Side chains at the interface of a biglycan minibinder

A tyrosine sits on the strands of biglycan with a lysine and an arginine close by, an aromatic ring amid charged side chains. Biglycan, a leucine-rich repeat proteoglycan of the extracellular matrix, is the target here, and the binder is a helical protein of 88 residues. All structures and binding outcomes below are computational estimates, and none has been measured.

Target sequence: MMSCQAHCTYRLCLRTRVSGFPMVPPGQHEATATSGLPDLDALTPTYSAICPWWPATCVVSLKTVPKEISPDTTLLDLQNNGITELKKDDFKGLQHLYALVLVNNKISKIHPKAFSPLRKLQKLYISKNHLVEIPPNLPSSLVELRIHDNKIKKVSKAVFSGLKNMNCIEMGGNPLENSGFEPGAFDGLKLNYLRISEAKLTGIPKDLPETLNELHLDHNKIQAIELEDLLRYSKLYRLGLGHNHIRMIENGSLTFMPTLRELHLDNNKLAKVPPGLPDLKFLQVVYLHSNNITKVGINDFCPVGFGVKRAYYNGISLFNNPVPYWEVQPATFRCVTDRLAIQFGNYKK

Starting binder: SSIIFFFRELISAIEEAGHSSRDVRDKLIEIVRRYRRLISSSGDSDDERDEIEKLALIIEIFLDETGGTPESLRRLRELLESLLDRAR

Here is the predicted structure of the unmutated complex.
Amino acid sequence: MMSCQAHCTYRLCLRTRVSGFPMVPPGQHEATATSGLPDLDALTPTYSAICPWWPATCVVSLKTVPKEISPDTTLLDLQNNGITELKKDDFKGLQHLYALVLVNNKISKIHPKAFSPLRKLQKLYISKNHLVEIPPNLPSSLVELRIHDNKIKKVSKAVFSGLKNMNCIEMGGNPLENSGFEPGAFDGLKLNYLRISEAKLTGIPKDLPETLNELHLDHNKIQAIELEDLLRYSKLYRLGLGHNHIRMIENGSLTFMPTLRELHLDNNKLAKVPPGLPDLKFLQVVYLHSNNITKVGINDFCPVGFGVKRAYYNGISLFNNPVPYWEVQPATFRCVTDRLAIQFGNYKK
Amino acid sequence: SSIIFFFRELISAIEEAGHSSRDVRDKLIEIVRRYRRLISSSGDSDDERDEIEKLALIIEIFLDETGGTPESLRRLRELLESLLDRAR
Repeated sequence: MMSCQAHCTYRLCLRTRVSGFPMVPPGQHEATATSGLPDLDALTPTYSAICPWWPATCVVSLKTVPKEISPDTTLLDLQNNGITELKKDDFKGLQHLYALVLVNNKISKIHPKAFSPLRKLQKLYISKNHLVEIPPNLPSSLVELRIHDNKIKKVSKAVFSGLKNMNCIEMGGNPLENSGFEPGAFDGLKLNYLRISEAKLTGIPKDLPETLNELHLDHNKIQAIELEDLLRYSKLYRLGLGHNHIRMIENGSLTFMPTLRELHLDNNKLAKVPPGLPDLKFLQVVYLHSNNITKVGINDFCPVGFGVKRAYYNGISLFNNPVPYWEVQPATFRCVTDRLAIQFGNYKK
Repeated sequence: SSIIFFFRELISAIEEAGHSSRDVRDKLIEIVRRYRRLISSSGDSDDERDEIEKLALIIEIFLDETGGTPESLRRLRELLESLLDRAR
């Protein structure tokens, strides 16, 4: 029935929607909800309103949010449409909405009260739009915000105020510079995960939440890690700094992250292995490939001596550096139990 | 890619189902939650993370709403196989 030439239908992606389809005439796009068995067809991709998973050859692009959305809706998926703005009443009555997906639209304007009806909203995916700012008045219920690939240059003070449940923010692919973060922009958040990749950062942001377990800053313009840059982030398990311009990591700077498990420093300008790796007792992964490392010291990765093995060391990459593998003493990796964890690769450079 | 592996693991769990749809439901929820954690820490592109997170979200909500009945799991498997074919 889903002929691209005959019909375009809304698919409400979730709630116990009984598929007793009213067939929508061409040019009408309504989400319907009835009680009963779930409509698994709502997961079928379409380019129409609610379930935009349909093949590209059958596309009806919405310019606005549909008017008649069932109030029982728990997930509203409007991905891959042409919506340009979110108006005051676009989500009126959707008090059960748990997740809102607006990825890949043309949204440049959001009314300050657009999200006010969404008292239970936990997930907002609004990546690949034309936003120049973080939306104001985000629901206090929000747990996860994905807003990558917009045009955001500034994170204003208090924009996240009251978001005590916020756990995850993905905001990479925005033209953010360090000066774009107003002092206090992240105050009050107990965030576990933050990704600000593919931006214009020249240094580690100073005022991110102390609660972070993961900080991903890959594909920026960071040139060095200075002594106190990481002082605030003592709870990190993963720090991603790949594809930056880092030439130097100051001695002592890594000691502020005693529980660090993964450190990604690949594709930088390092001339030597960063100091302090042996002191990171829980370190499992350190990527150093594609740098300018010319020598590796015998104590660069392992504590002095031939003590207890570090069974969890499972990813040390050094390939694509000037240092040839035969210049690295075997005792350098004396604490590593799985030698397959060590990746020298070719020594071309 | 990670999304292909995710689809295959979900399909395999449905196919290995024993006598209870509840056992399968709990296993599927566990797989979904594990992949969400893996993708959150991945260095993969933001687009791939978005697609996996959206799919994981849909599956979690679907299983919670339907209870993972045999009929619903059969339809979910068919959808997953269709999505896997298109991802290749």

Each variant is made from the working design, the best so far, and compared with it. Replacements are always in the binder.

The first variant makes L57V and E65T in helix 3. The starting design cannot be placed reliably on the target, so the old residues have no known partners. Predicted binding is reduced. The variant cannot be placed either, which leaves the comparison uncertain and without a structural explanation.

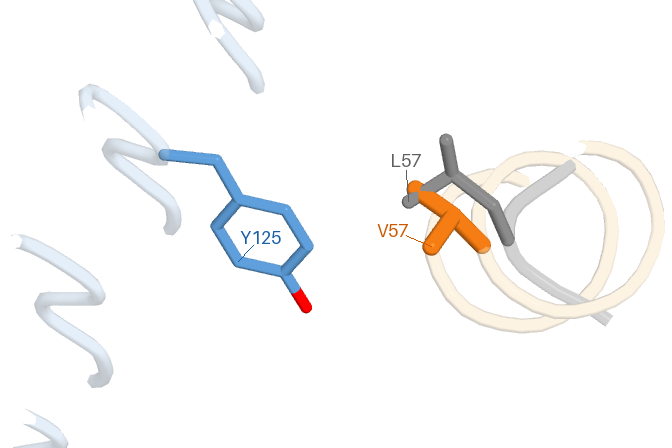
L57V near target Y125, with the old binder laid onto the new pose, the old side chain in gray, the new in orange and target residues in blue. These views use one predicted model apiece and draw its polar contacts as dashes; only those that persist from model to model count as bonds in the text.

Next come R49K in helix 3 and R86M in helix 4, again with no contacts to assign to the old residues. Predicted affinity decreases. There is still no dependable pose to show why, and the start remains the working design.

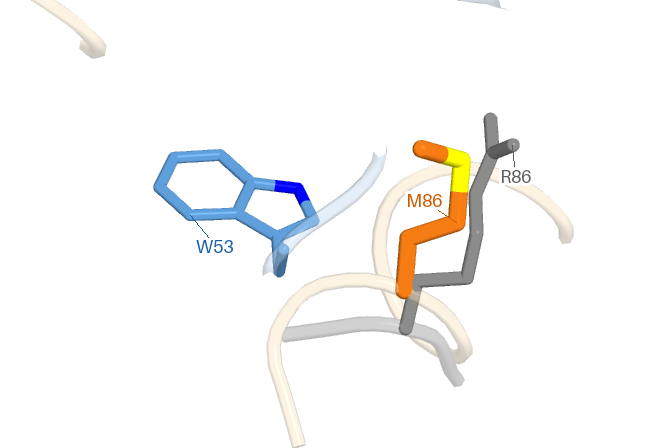
R86M near target W53, with the old binder laid onto the new pose.

R75A and L79Y replace two helix 4 residues whose partners are likewise unknown. Predicted binding is improved, and both are carried forward. A credible pose now appears, with binder A75 resting against target L14 and binder Y79 making no lasting contact. A small nonpolar side chain may suit that leucine better than a long charged one, but the two replacements cannot be credited separately.

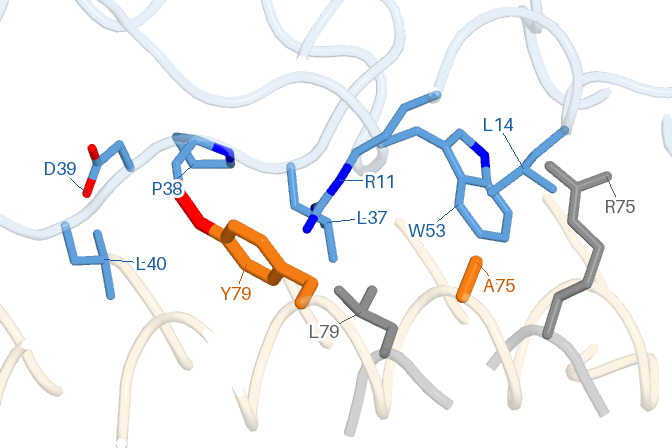
R75A and L79Y, with target residues including L14, L37, P38 and W53.

K54Y and E65S both lie in helix 3. Binder K54 forms a salt bridge with target D77 and a hydrogen bond to target Q79, while binder E65 lies against target F21. The predicted effect is negative, and the pair is dropped. The binder no longer has a reliable placement. Tyrosine cannot supply the charge that pairs with the aspartate, a plausible cause, although E65S may contribute.

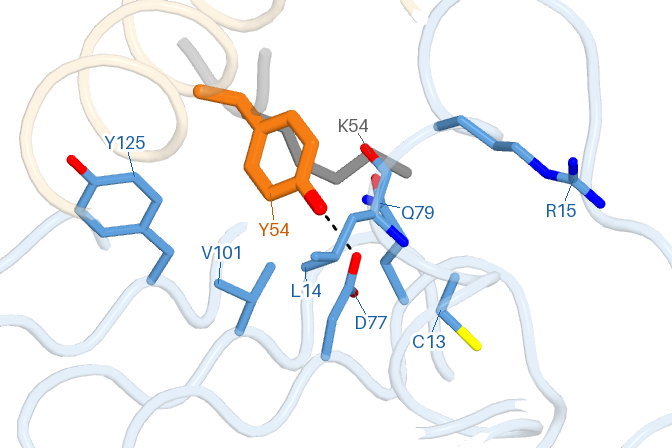
K54Y among target residues including D77, Q79 and V101.

L55A in helix 3 and R86A in helix 4 shorten residues that have no consistent target partner. Predicted binding is essentially unchanged, and neither is kept. The alanines find no partner either. The pose shifts and binder S40 loses a backbone hydrogen bond to target R195, apparently at little net cost.

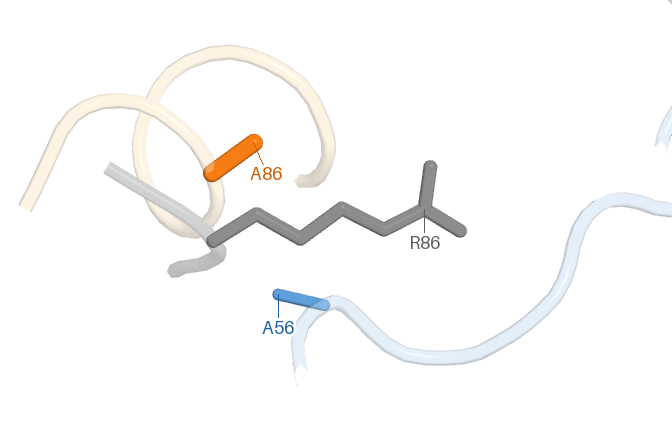
R86A near target A56, with the old binder laid onto the new pose.

R86H changes the same unengaged arginine on its own. Predicted affinity stays about level, so the working design stands. The pose moves, but histidine also stays out of steady contact, suggesting that this position matters little to the interface.

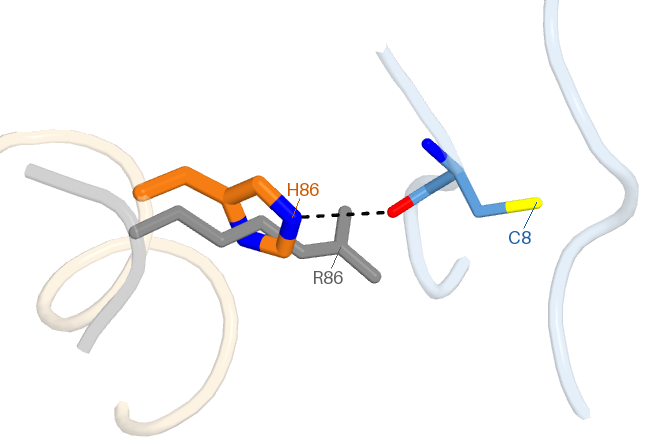
R86H near target C8, with the old binder laid onto the new pose.

Another variant combines S41G in helix 2 with D46S in helix 3. Binder S41 only grazes target R195, R238 and H264, while binder D46 sits near the like charges of target D149 and E198. Predicted affinity increases greatly, and both replacements enter the working design. In a shifted pose, S46 hydrogen bonds to target D149, and G41 brushes target R195, H216 and D218. Trading repulsion for a hydrogen bond is the likeliest reason, though the glycine's share is not isolated. The gain comes even as binder R36 moves near the like charge of target R146.

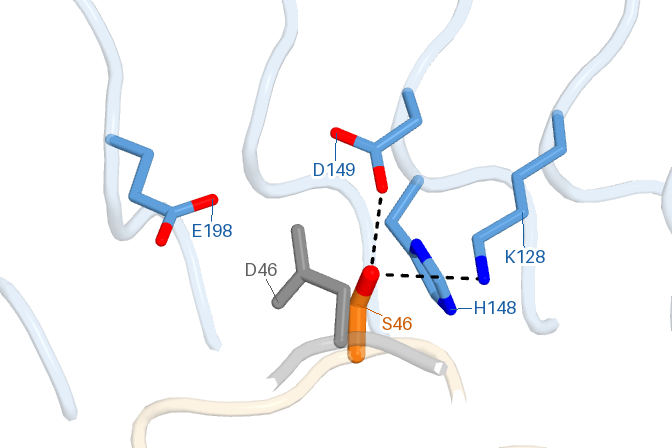
D46S with target K128, H148, D149 and E198.

L57P replaces a helix 3 leucine that nestles among target Y98, A99, K123 and Y125. Predicted binding is far weaker, and leucine stays. No trustworthy pose remains. Proline lacks the backbone amide hydrogen that a helix needs, so it probably distorts helix 3 as well as removing a broad nonpolar contact.

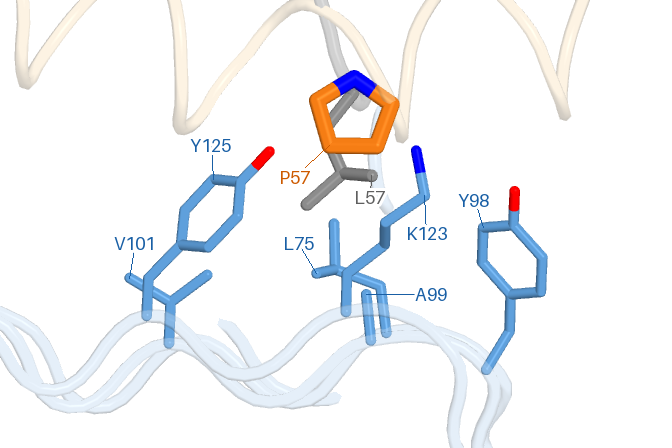
L57P near target Y98, A99, K123 and Y125, with the variant laid onto the earlier design's pose.

E53N acts one turn earlier on that helix. Binder E53 lies against target Y125 and R146 and forms a salt bridge with the arginine, but it is also close to the acidic target E144. Predicted affinity is higher, and the replacement is kept. Asparagine retains the packing, and as the pose adjusts, binder R49 settles against target R195 and binder D50 gains a hydrogen bond to target S127. Relief from repulsion, together with these new contacts, seems to outweigh the lost salt bridge. A charge has to be judged against all its neighbors.

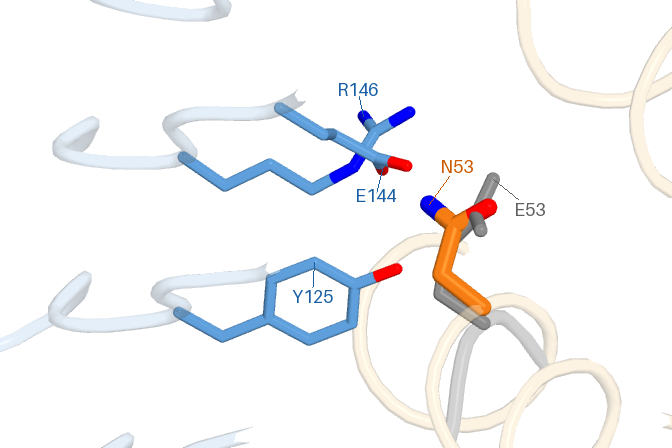
E53N with target Y125, E144 and R146.

I58V in helix 3 comes with L83Q in helix 4. Binder I58 leans on target L14, and binder L83 has no regular partner. Predicted binding shows no clear change, so neither is adopted. V58 just reaches target L75, Q83 skims target W54, and binder K54 loses its hydrogen bond to target Q79. Together these differences appear to be tolerated.

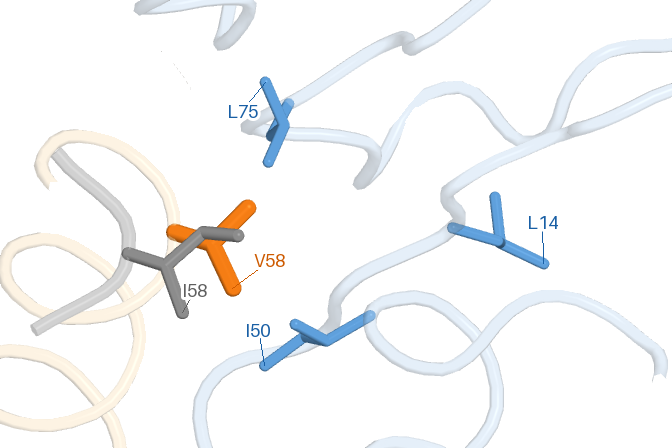
I58V with target L14, I50 and L75.

D64R reverses the charge of a helix 3 residue with no stable hold on the target. The predicted effect is neutral, and aspartate remains. The arginine lies against target Y98 and hydrogen bonds to it, and binder Y79 now meets target W53. Added contacts therefore need not raise predicted affinity, perhaps because ordering a flexible side chain has its own cost.

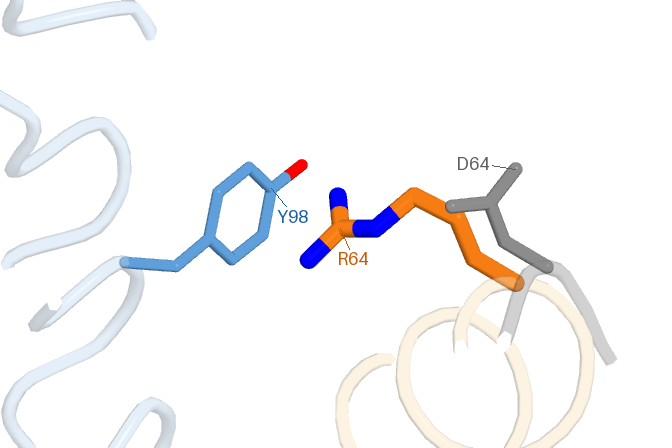
D64R beside target Y98.

R37F in helix 2 is paired with I61V in helix 3. Binder R37 forms a salt bridge with target E262 and a backbone hydrogen bond to target R238, despite sharing that residue's charge. Binder I61 rests on target L75 and Y98. Predicted affinity is lower, and the pair is set aside. V61 keeps the same partners, while F37 lies against target E214 and R238. In the altered pose, binder N53 gains a hydrogen bond to target R146 and binder E60 a salt bridge with target K123, but hydrogen bonds disappear from binder S40 to target Y193 and R238, and from binder D50 to target S127. The polar losses may dominate, though this variant cannot apportion them between its replacements.

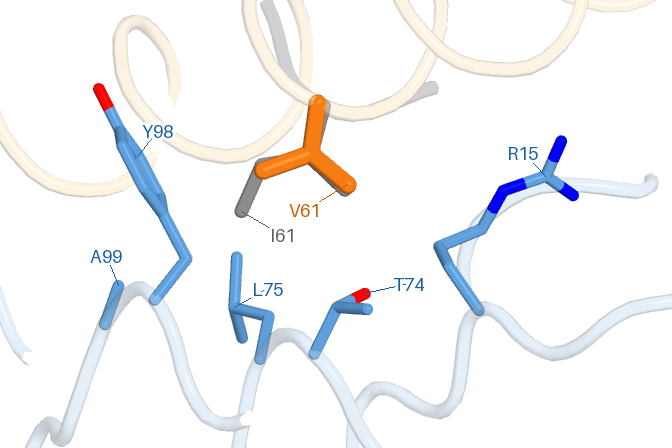
I61V among target residues including T74, L75 and Y98.

A17S and S42G both fall in loops. Binder A17 has no persistent target contact, and binder S42 makes a backbone hydrogen bond to target R195. Predicted binding is about the same, and the working design is retained. S17 remains unengaged, G42 only brushes target R195, and a shift in pose ends the packing of binder R49 on that arginine. These particular contacts seem dispensable.

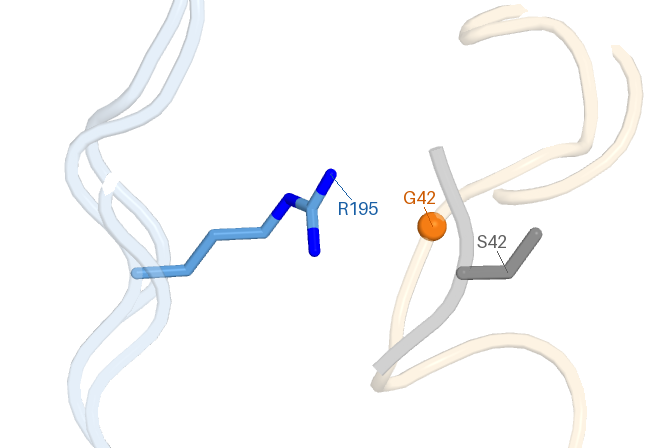
S42G beside target R195.

N53Y and L57I alter neighboring turns of helix 3. Binder N53 touches target Y125 and R146, and binder L57 touches target A99, K123 and Y125. Predicted binding is reduced, and both are discarded. The new side chains keep those partners, with I57 adding target Y98, but the pose moves. Binder S46 loses its hydrogen bond to target K128 and meets target H148, while binder D50 leaves target V103 and forms a salt bridge with target R146. Binder R49 also replaces binder R36 near that arginine's like charge. The bulkier ring or the branched isoleucine may push the helix out of its better alignment.

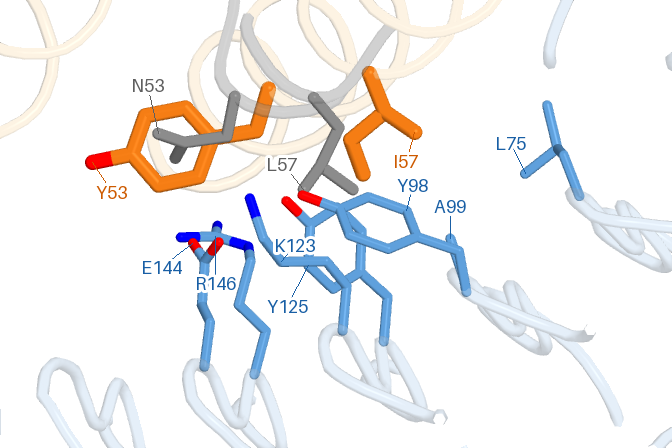
N53Y and L57I among target residues including Y98, K123, Y125 and R146.

R37F is now made alone, removing the arginine that pairs with target E262 and hydrogen bonds through the backbone to target R238. Predicted affinity decreases, so arginine stays. The ring settles on target Y193 and E214, and in the shifted pose binder E60 pairs with target K123. Binder S40 again loses its hydrogen bonds to target Y193 and R238, and binder R49 no longer rests on target R195. R37F is thus enough to cause a loss without I61V, probably because aromatic packing cannot stand in for this polar network.

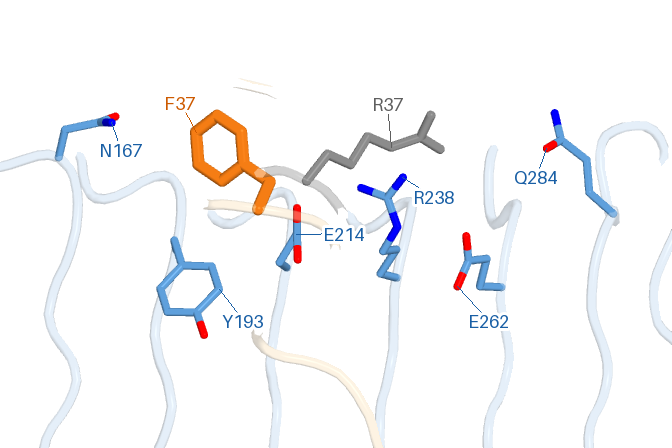
R37F among target residues including Y193, E214, R238 and E262.

R49P replaces a helix 3 arginine that forms a salt bridge with target E170 and lies along the like-charged target R195. The predicted effect is strongly negative, and the variant is rejected. Proline has no steady partner, and hydrogen bonds vanish from binder S46 to target K128 and D149 and from binder D50 to target S127. The shifted pose brings binder E65 onto target T16 and binder Y79 onto target L37 and P38, without compensating. Both the lost salt bridge and a disturbed helix are likely causes.

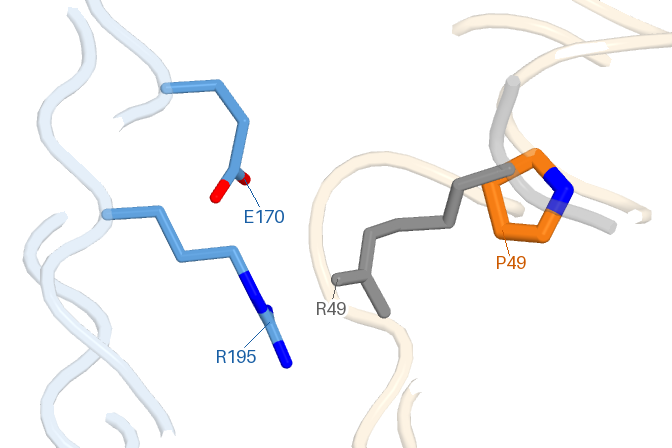
R49P with target E170 and R195.

K54E and T66F are both in helix 3. Binder K54 lies against target D77, Q79 and V101, with a salt bridge to the first and a hydrogen bond to the second, while binder T66 has no consistent partner. Predicted binding is much weaker, and neither is kept. The variant cannot be placed with confidence. An acid facing target D77 would turn attraction into repulsion, which fits the earlier loss with K54Y, although neither variant changes the lysine alone.

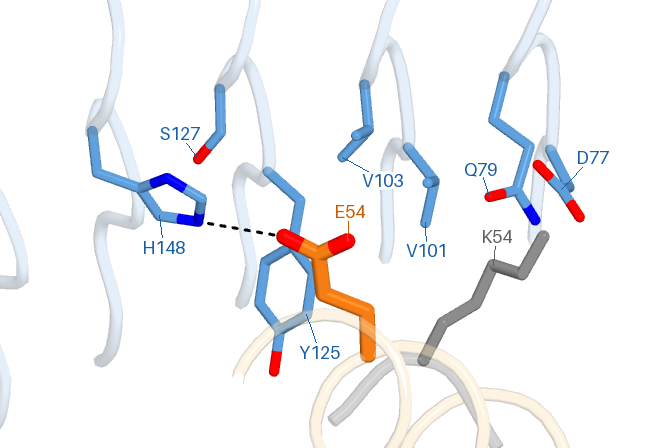
K54E among target residues including D77, Q79 and V101.

The best design overall carries S41G, D46S, E53N, R75A and L79Y. Its predicted binding is far stronger than that of the start, and its interface is modelled with confidence.

Final binder: SSIIFFFRELISAIEEAGHSSRDVRDKLIEIVRRYRRLISGSGDSSDERDEINKLALIIEIFLDETGGTPESLRALREYLESLLDRAR

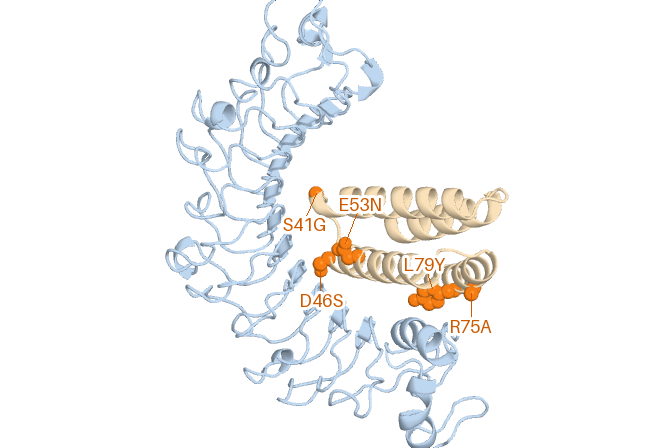
The whole final complex, with the target in pale blue, the binder in pale orange and the side chains that differ from the start as orange spheres.

The predictions favor a binder that lays helix 3 across the target's strands, with nonpolar side chains at one end and matched charges toward the other. Binder L57 and I61 cover the patch formed by target L75, Y98, A99, K123 and Y125. Positive side chains at binder positions 49 and 54 meet target E170 and D77, while acids at 47 and 50 meet target K128. On helix 2, binder R37 pairs with target E262, and binder S40 hydrogen bonds around target Y193 and R238.

Near target E144 and D149, the predictions favor compact, neutral polar side chains: asparagine at binder position 53 and serine at 46, the latter tested together with glycine at 41. Alanine at 75, facing target L14, is favored in combination with tyrosine at 79. They disfavor proline in helix 3, phenylalanine at 37 and, less certainly, extra bulk at 53 or loss of the positive charge at 54. The replacements tried at positions with no steady contact, such as 55, 64 and 86, mostly offer no predicted gain.